# Nanobody substitutions against bacterial ribosomal protein uL24

A leucine at the very end of the chain marked the site on the target, the bacterial large ribosomal subunit protein uL24. The site also took in the strand leading up to that leucine, neighboring strands and a proline-containing loop. All structures and binding outcomes here were computed, and none was measured.

Target sequence: MAEKFKIKKGDKVVVLTGKDKGRSGEVLRMLRAEHRALVQGVNMVKRHTRPSSGNQGGIIEKEAPIHISNLALADPKDGKPSRVGFRTLEDGRKVRFAKRSGEVIDL

Starting nanobody (VHH): EVQLVESGGGLVQPGGSLRLSCAASGFSSSDFGAIGWVRRAPGKGEELVARIGGSFGITYYADSVKGRFTISADISKNTAYLQMNSLRVEDTAVYYCARGGVDSSTGTVTIIWGQGTLVTVSS

Folding the sequences together gives this model.
């Protein structure tokens, strides 16, 4: 079965479209059922927190999910967007590599 | 051919520091690519600890070492460094530097490993 997602938690990614186009960030969490991800510093939204005993509440900024079709791997070589390829090592392990530079991602 | 030689391992107490070096040879400075540090503890699998991109600025750190380890590189010496601070017993492992690439003309994947340097964190 082909790999379902080319991007994983911890990857550095570049935003390809929208208000954050060109911004890079680390994938904080994959939301696989939605085909979305939380990316550090990307798609920031404001959330209202409710007042409680001892707390006034307030507004905080948090990452909102972004669809993975709007993301590309940041090439390990220079940080530019790259497509992801796969190769199988002699021991059967499948590794990702940046198609743009040839750099192996999963050492 | 490309070769990687690690150095800097040793015995250190918890809370101590070590600096690992990975000297690369067999390619020109223009071919300096991403170099990573992978560790293997007894009875555990491999863990990619840190990676630095060939043009700098693109670093990766495993969650287990963020804030404690810093990877850097000196292109003029073809050498990558791993500064390990605030060491814990759990950091005990053989540390390998590695570089991997896919040859665009053949599609062959190559991962080049050093011989490893032992880091022991113990009272």
């Amino acid at each position: 079965m082909a790999e379902k997602f080319k991007i994983k938690k911890g990857d550095k990614v570049v935003v390809l479209t929208g208000k954050d186009k060109g911004r890079s960030g680390e994938v904080l969490r994959m939301l696989r059922a939605e085909h979305r991800a939380l990316v550090q510093g990307v798609n920031m939204v404001k959330r209202h927190t409710r007042p409680s005993s001892g707390n006034q509440g307030g507004i905080i900024e948090k990452e909102a999910p972004i669809h993975i079709s709007n993301l590309a791997l940041a090439d390990p070589k220079d940080g530019k967007p790259s497509r992801v390829g796969f190769r199988t090592l002699e021991d059967g392990r499948k590794v990702r590599f940046a198609k743009r530079s040839g750099e192996v991602i999963d050492l | 051919e490309v070769q990687l030689v690690e150095s800097g391992g040793g015995l250190v107490q918890p809370g101590g520091s070590l600096r690992l070096s990975c000297a690369a040879s067999g390619f020109s400075s223009s071919d300096f690519g991403a170099i990573g540090w992978v560790r293997r503890a007894p009875g555990k699998g491999e863990e990619l600890v840190a990676r630095i991109g060939g043009s700098f600025g693109i670093t990766y750190y495993a969650d287990s070492v963020k804030g404690r380890f810093t990877i850097s590189a000196d292109i003029s010496k073809n050498t990558a460094y791993l500064q390990m601070n605030s060491l814990r017993v759990e950091d005990t492992a053989v540390y390998y530097c590695a570089r991997g690439g896919v040859d665009s003309s053949t599609g062959t994947v190559t991962i080049i490993w050093g011989q490893g340097t032992l880091v022991t964190v113990s009272s």

Residues were numbered sequentially along each chain, not by an antibody scheme. Each design was compared with the running best, initially the starting nanobody.

## R51→F

With R51→F in the binder's CDR2, the design was a far poorer predicted binder. The arginine had hydrogen-bonded to the backbone of target I105. Phenylalanine's side chain cannot donate that bond, a likely cause, although the variant could not be placed reliably on the target.

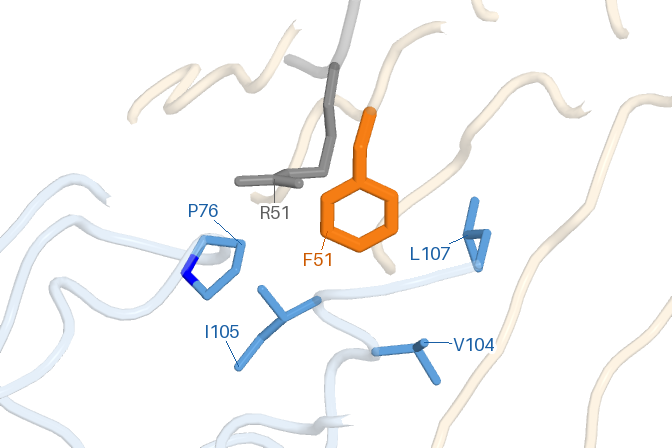
R51→F is shown with the old side chain in gray, the new one in orange and target P76, V104, I105 and L107 in blue. Throughout, dashed lines are the polar contacts of just the one model drawn; a bond that most other predictions lack is treated as absent in the text.

## T110→Q

T110→Q in CDR3 left predicted binding about the same. Neither side chain kept a steady contact with the target, and some added packing elsewhere brought no clear benefit. Threonine stayed.

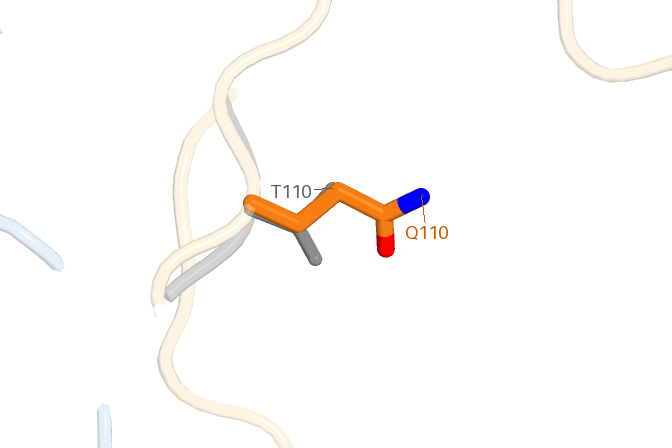
T110→Q is shown with no target residue near enough to draw.

## G107→Y

The CDR3 substitution G107→Y was computed to be unfavorable. The glycine's backbone had hydrogen-bonded to target R87. A bulky ring may have been hard to accommodate in this version of the loop, but no dependable model emerged to show it.

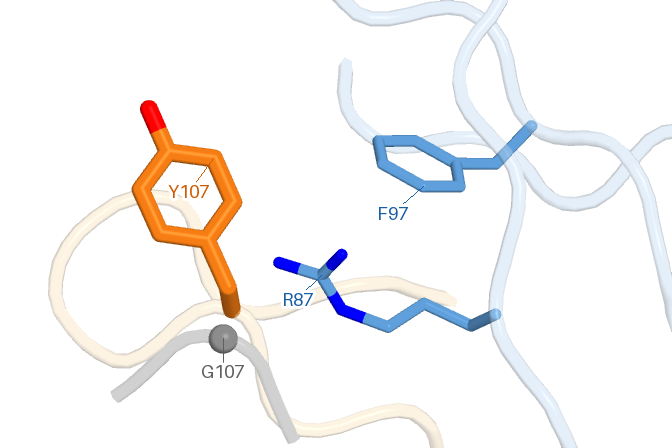
G107→Y is shown beside target R87 and F97.

## A98→I

The design carrying A98→I, at the base of CDR3, was predicted to bind worse. Alanine had only grazed target L107. The larger, branched isoleucine may have crowded that spot or the binder's own fold, though its placement was uncertain.

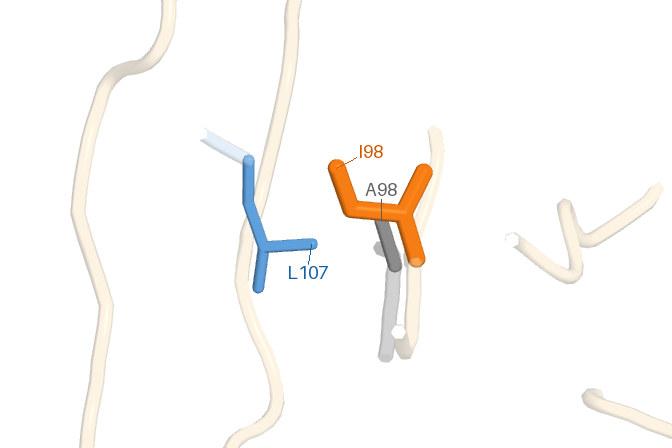
A98→I appears with target L107.

## G53→Y

G53→Y in CDR2 gave a poorer predicted binder. Glycine had lain just within reach of target P76 and K77. The variant had no convincing bound arrangement, perhaps because a ring needed more room than this loop left.

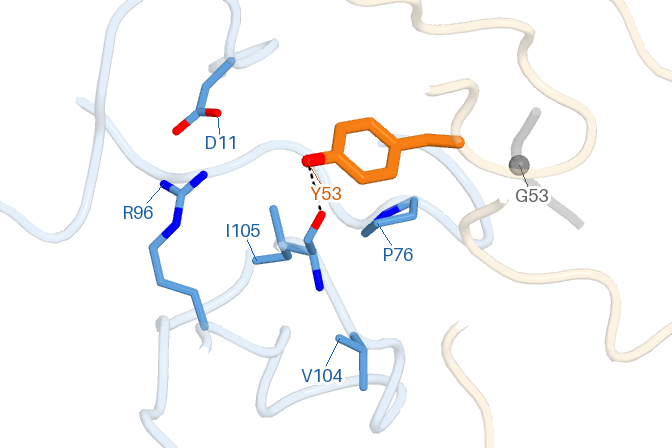
G53→Y is drawn with target D11, P76, R96, V104 and I105.

## G100→S

G100→S in CDR3 was computed to be unfavorable. Glycine had formed a backbone-to-backbone hydrogen bond with target V104, in the strand near the chain's end. Serine has the same bonding groups in its backbone, so its side chain probably interfered, though the resulting complex was too uncertain to tell.

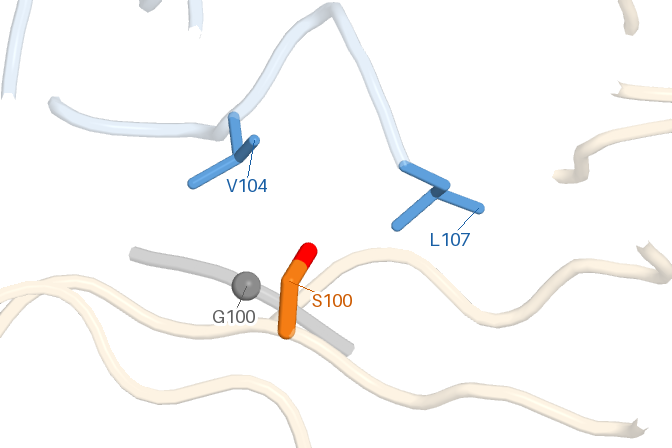
G100→S is shown near target V104 and L107.

## G100→A

With G100→A, the nanobody was also predicted to bind worse. No reliable complex showed whether the bond to target V104 survived. That even a methyl group was costly suggested a need for glycine's small size or backbone freedom.

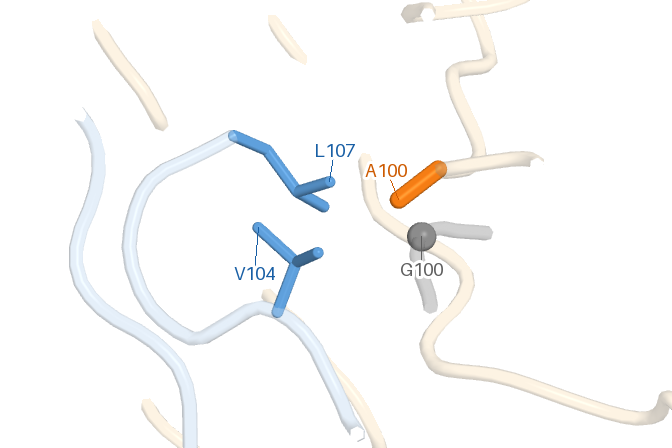
G100→A is shown near target V104 and L107.

## G101→S

G101→S in CDR3 produced a better predicted binder, which became the running best. Serine, like glycine, only brushed target G102 and V104, so its own contacts did not explain the gain. Elsewhere, binder I58 gained packing on target K12 and binder V102 on target R87, while binder S55 lost its hydrogen bonds to target K77. Serine may have steadied CDR3 by limiting its flexibility.

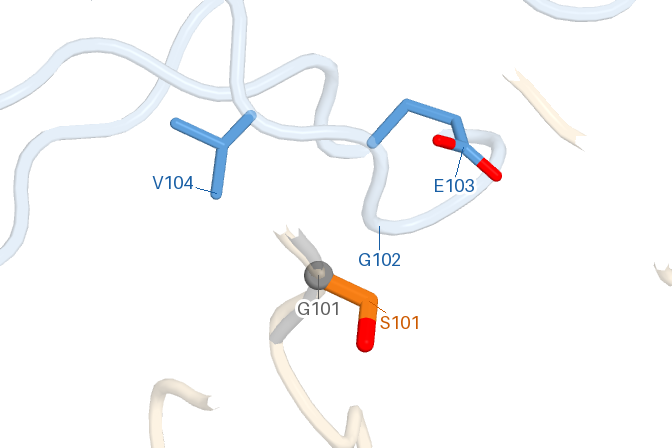
G101→S appears alongside target G102, E103 and V104.

## G53→L

Adding G53→L in CDR2 gave a design predicted to bind far worse. Glycine's light touch on target P76 and K77 gave way to a complex that could not be modelled with confidence. As with tyrosine, crowding was a plausible cause.

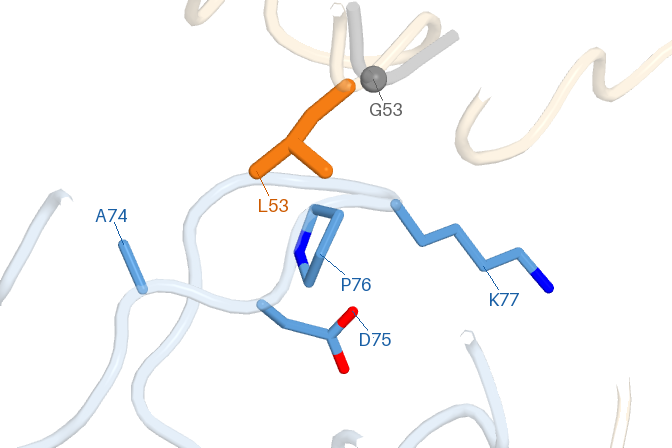
G53→L is laid onto the earlier design's pose, with target A74, D75, P76 and K77.

## V102→I

V102→I in the binder's CDR3 was computed to be unfavorable. Isoleucine kept valine's packing on target R87 and F97 and its backbone hydrogen bond with target G102, and also packed against that glycine. Binder E46 gained a salt bridge to target R93, but binder A34 lost its backbone hydrogen bond to target E103. The extra carbon may have shifted the fit at a cost that the added contacts did not repay.

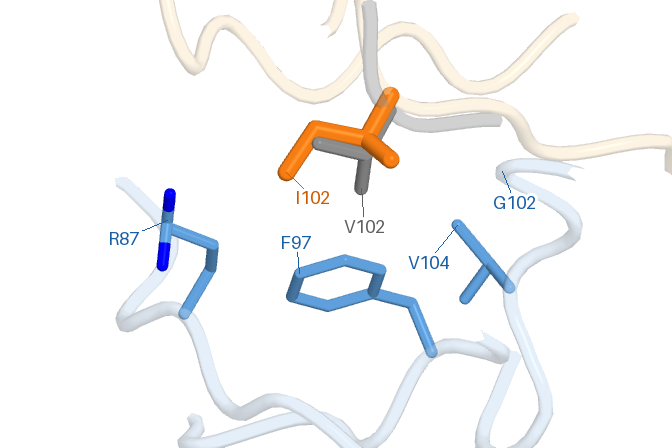
V102→I is drawn among target R87, F97, G102 and V104.

## G53→M

The G53→M design was a far poorer predicted binder. Where glycine had skimmed target P76 and K77, methionine yielded no trustworthy placement. Aromatic, branched and flexible side chains had all fared badly here, pointing to a lack of space.

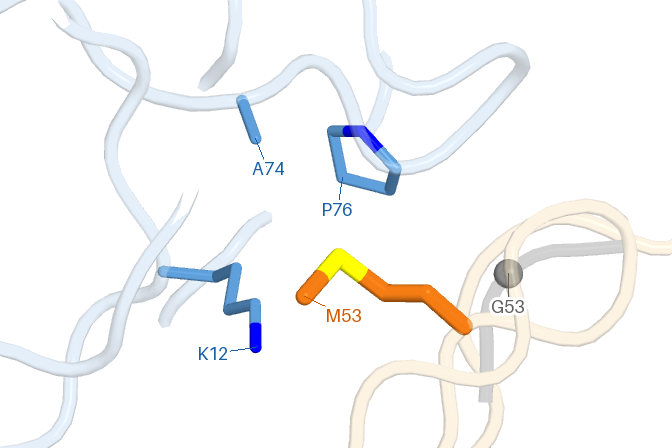
G53→M is shown with target K12, A74 and P76.

## V109→A

With V109→A in CDR3, the design was predicted to bind better, and the substitution joined G101→S in the running best. Valine had rested on target L89, whereas alanine rested on target R87. Binder A34 and R51 gained packing on target P76, and binder I58 traded target K12 for D78. The smaller side chain may have let the nanobody settle more closely against the proline loop.

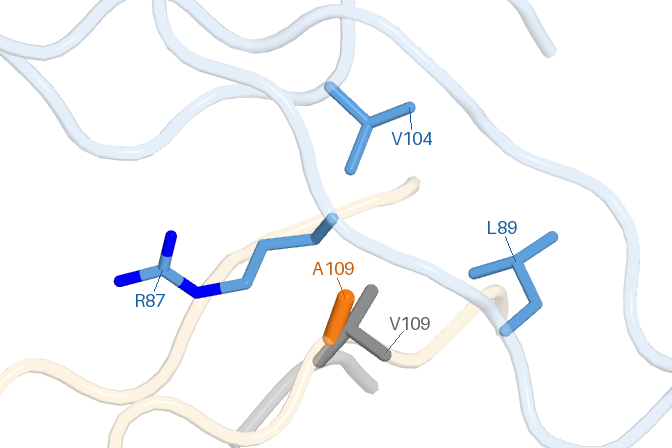
V109→A appears with target R87, L89 and V104.

## R51→L

R51→L in CDR2 was computed to be unfavorable. Arginine had packed against target P76 and hydrogen-bonded to the backbone of target I105, while leucine scarcely reached target I105 and L107. New packing elsewhere, including binder V38 on target L107, did not compensate. Together with phenylalanine, this suggested that hydrophobic bulk could not replace a long hydrogen-bond donor.

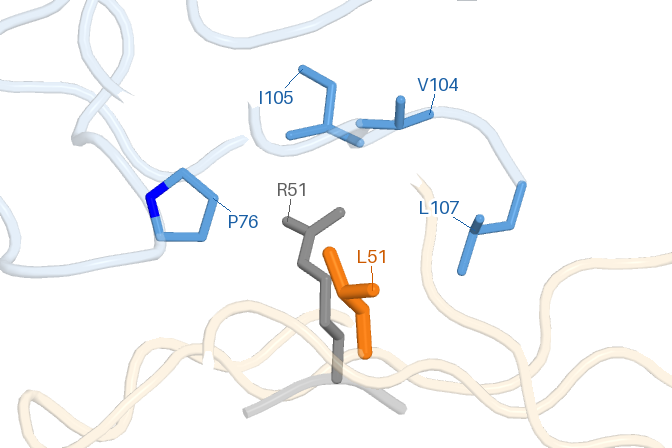
R51→L is drawn with target P76, V104, I105 and L107.

## G107→Y alongside S101 and A109

On this running best, G107→Y made little difference to predicted binding and was not kept. Tyrosine preserved the backbone hydrogen bond to target R87 and added packing on that residue. Its earlier penalty thus seemed to depend on the surrounding loop, which had since changed at two positions.

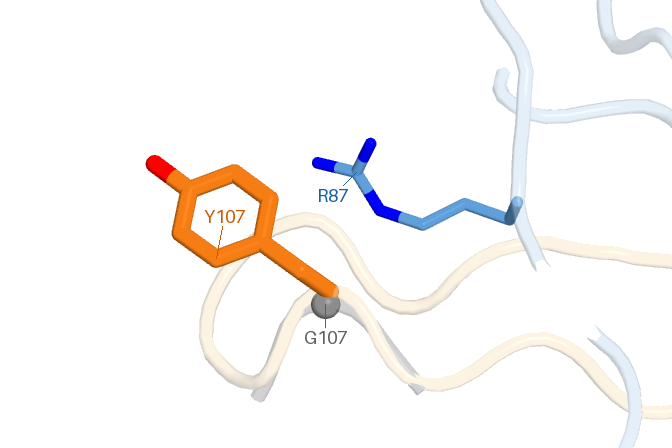
G107→Y is shown beside target R87.

## I58→F

I58→F in CDR2 made a better predicted binder and was carried forward. Isoleucine had lain against target P76, D78 and G79, and phenylalanine kept those contacts while reaching target K12 and A74. Its broad ring probably covered the proline loop and the lysine's hydrocarbon stem more fully. Binder R51 added a hydrogen bond to the backbone of target V104 and packing on target L107, which binder L48 no longer contacted. Binder I111 also gained packing on target V104.

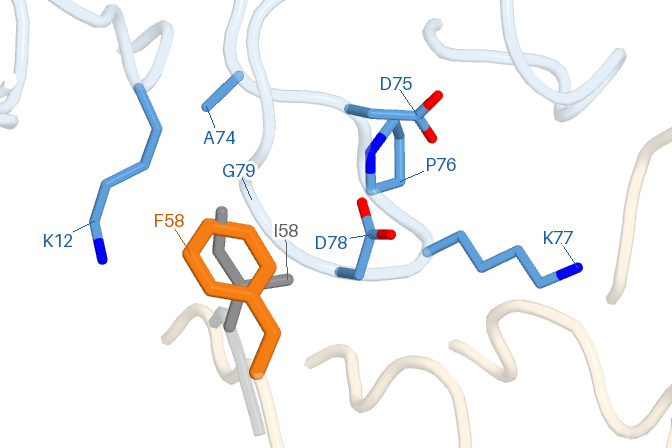
I58→F appears with target K12 and the stretch from A74 to G79.

## G100→S alongside F58, S101 and A109

In this setting, the G100→S design was predicted to bind far worse. Glycine had still paired with the backbone of target V104, and serine again left the complex poorly defined. The apparent need for glycine had persisted through the changes around it.

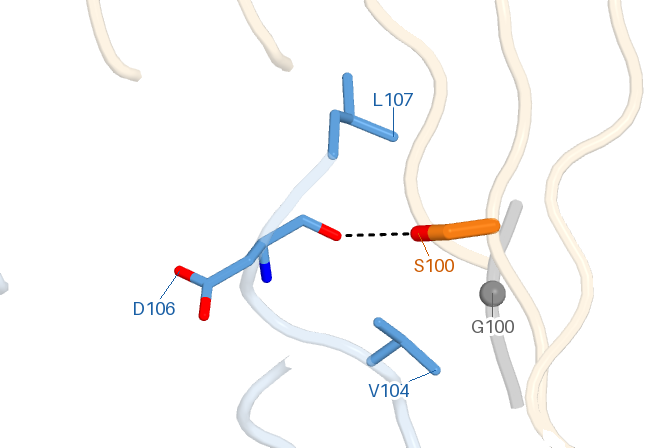
G100→S is drawn with target V104 and L107.

## The overall best design

The best design combined I58→F, G101→S and V109→A. It was a far better predicted binder than the start, and its interface was modelled with moderate confidence.

Final sequence: EVQLVESGGGLVQPGGSLRLSCAASGFSSSDFGAIGWVRRAPGKGEELVARIGGSFGFTYYADSVKGRFTISADISKNTAYLQMNSLRVEDTAVYYCARGSVDSSTGTATIIWGQGTLVTVSS

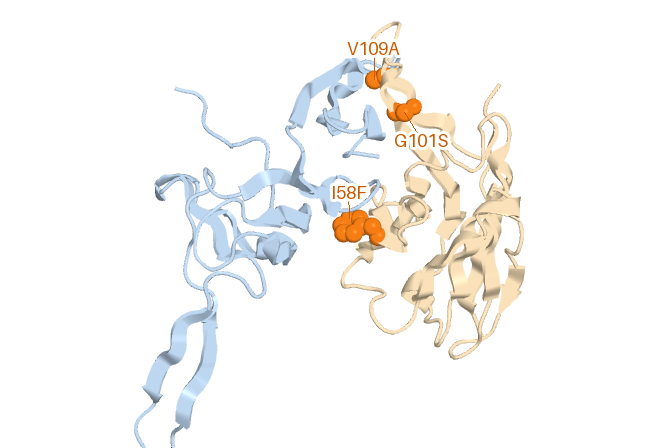
The whole final complex is shown with the target in pale blue, the binder in pale orange and the side chains that differ from the start as orange spheres.

## What uL24 wanted from a binder

The predictions favored a CDR3 that paired backbone to backbone with the target strand, through binder G100 to target V104 and binder V102 to target G102. Compact residues suited this loop: glycine at 100, serine at 101, valine at 102 and alanine at 109. In CDR2, they favored arginine at 51 to bond with the target's backbone, glycine at 53, and an aromatic ring at 58 to cover the loop around target P76.

Untested positions also contributed in the final model. Binder R99 and K66 formed salt bridges with target E103 and E26, respectively, while the hydrophobic binder residues I111 and W113 lay against the target's terminal L107.

The predictions disfavored hydrophobic replacements for binder R51, large side chains at 53, isoleucine at 98 or 102, and even alanine or serine at 100. Among the bulky substitutions tried, only phenylalanine at 58 was computed to be favorable.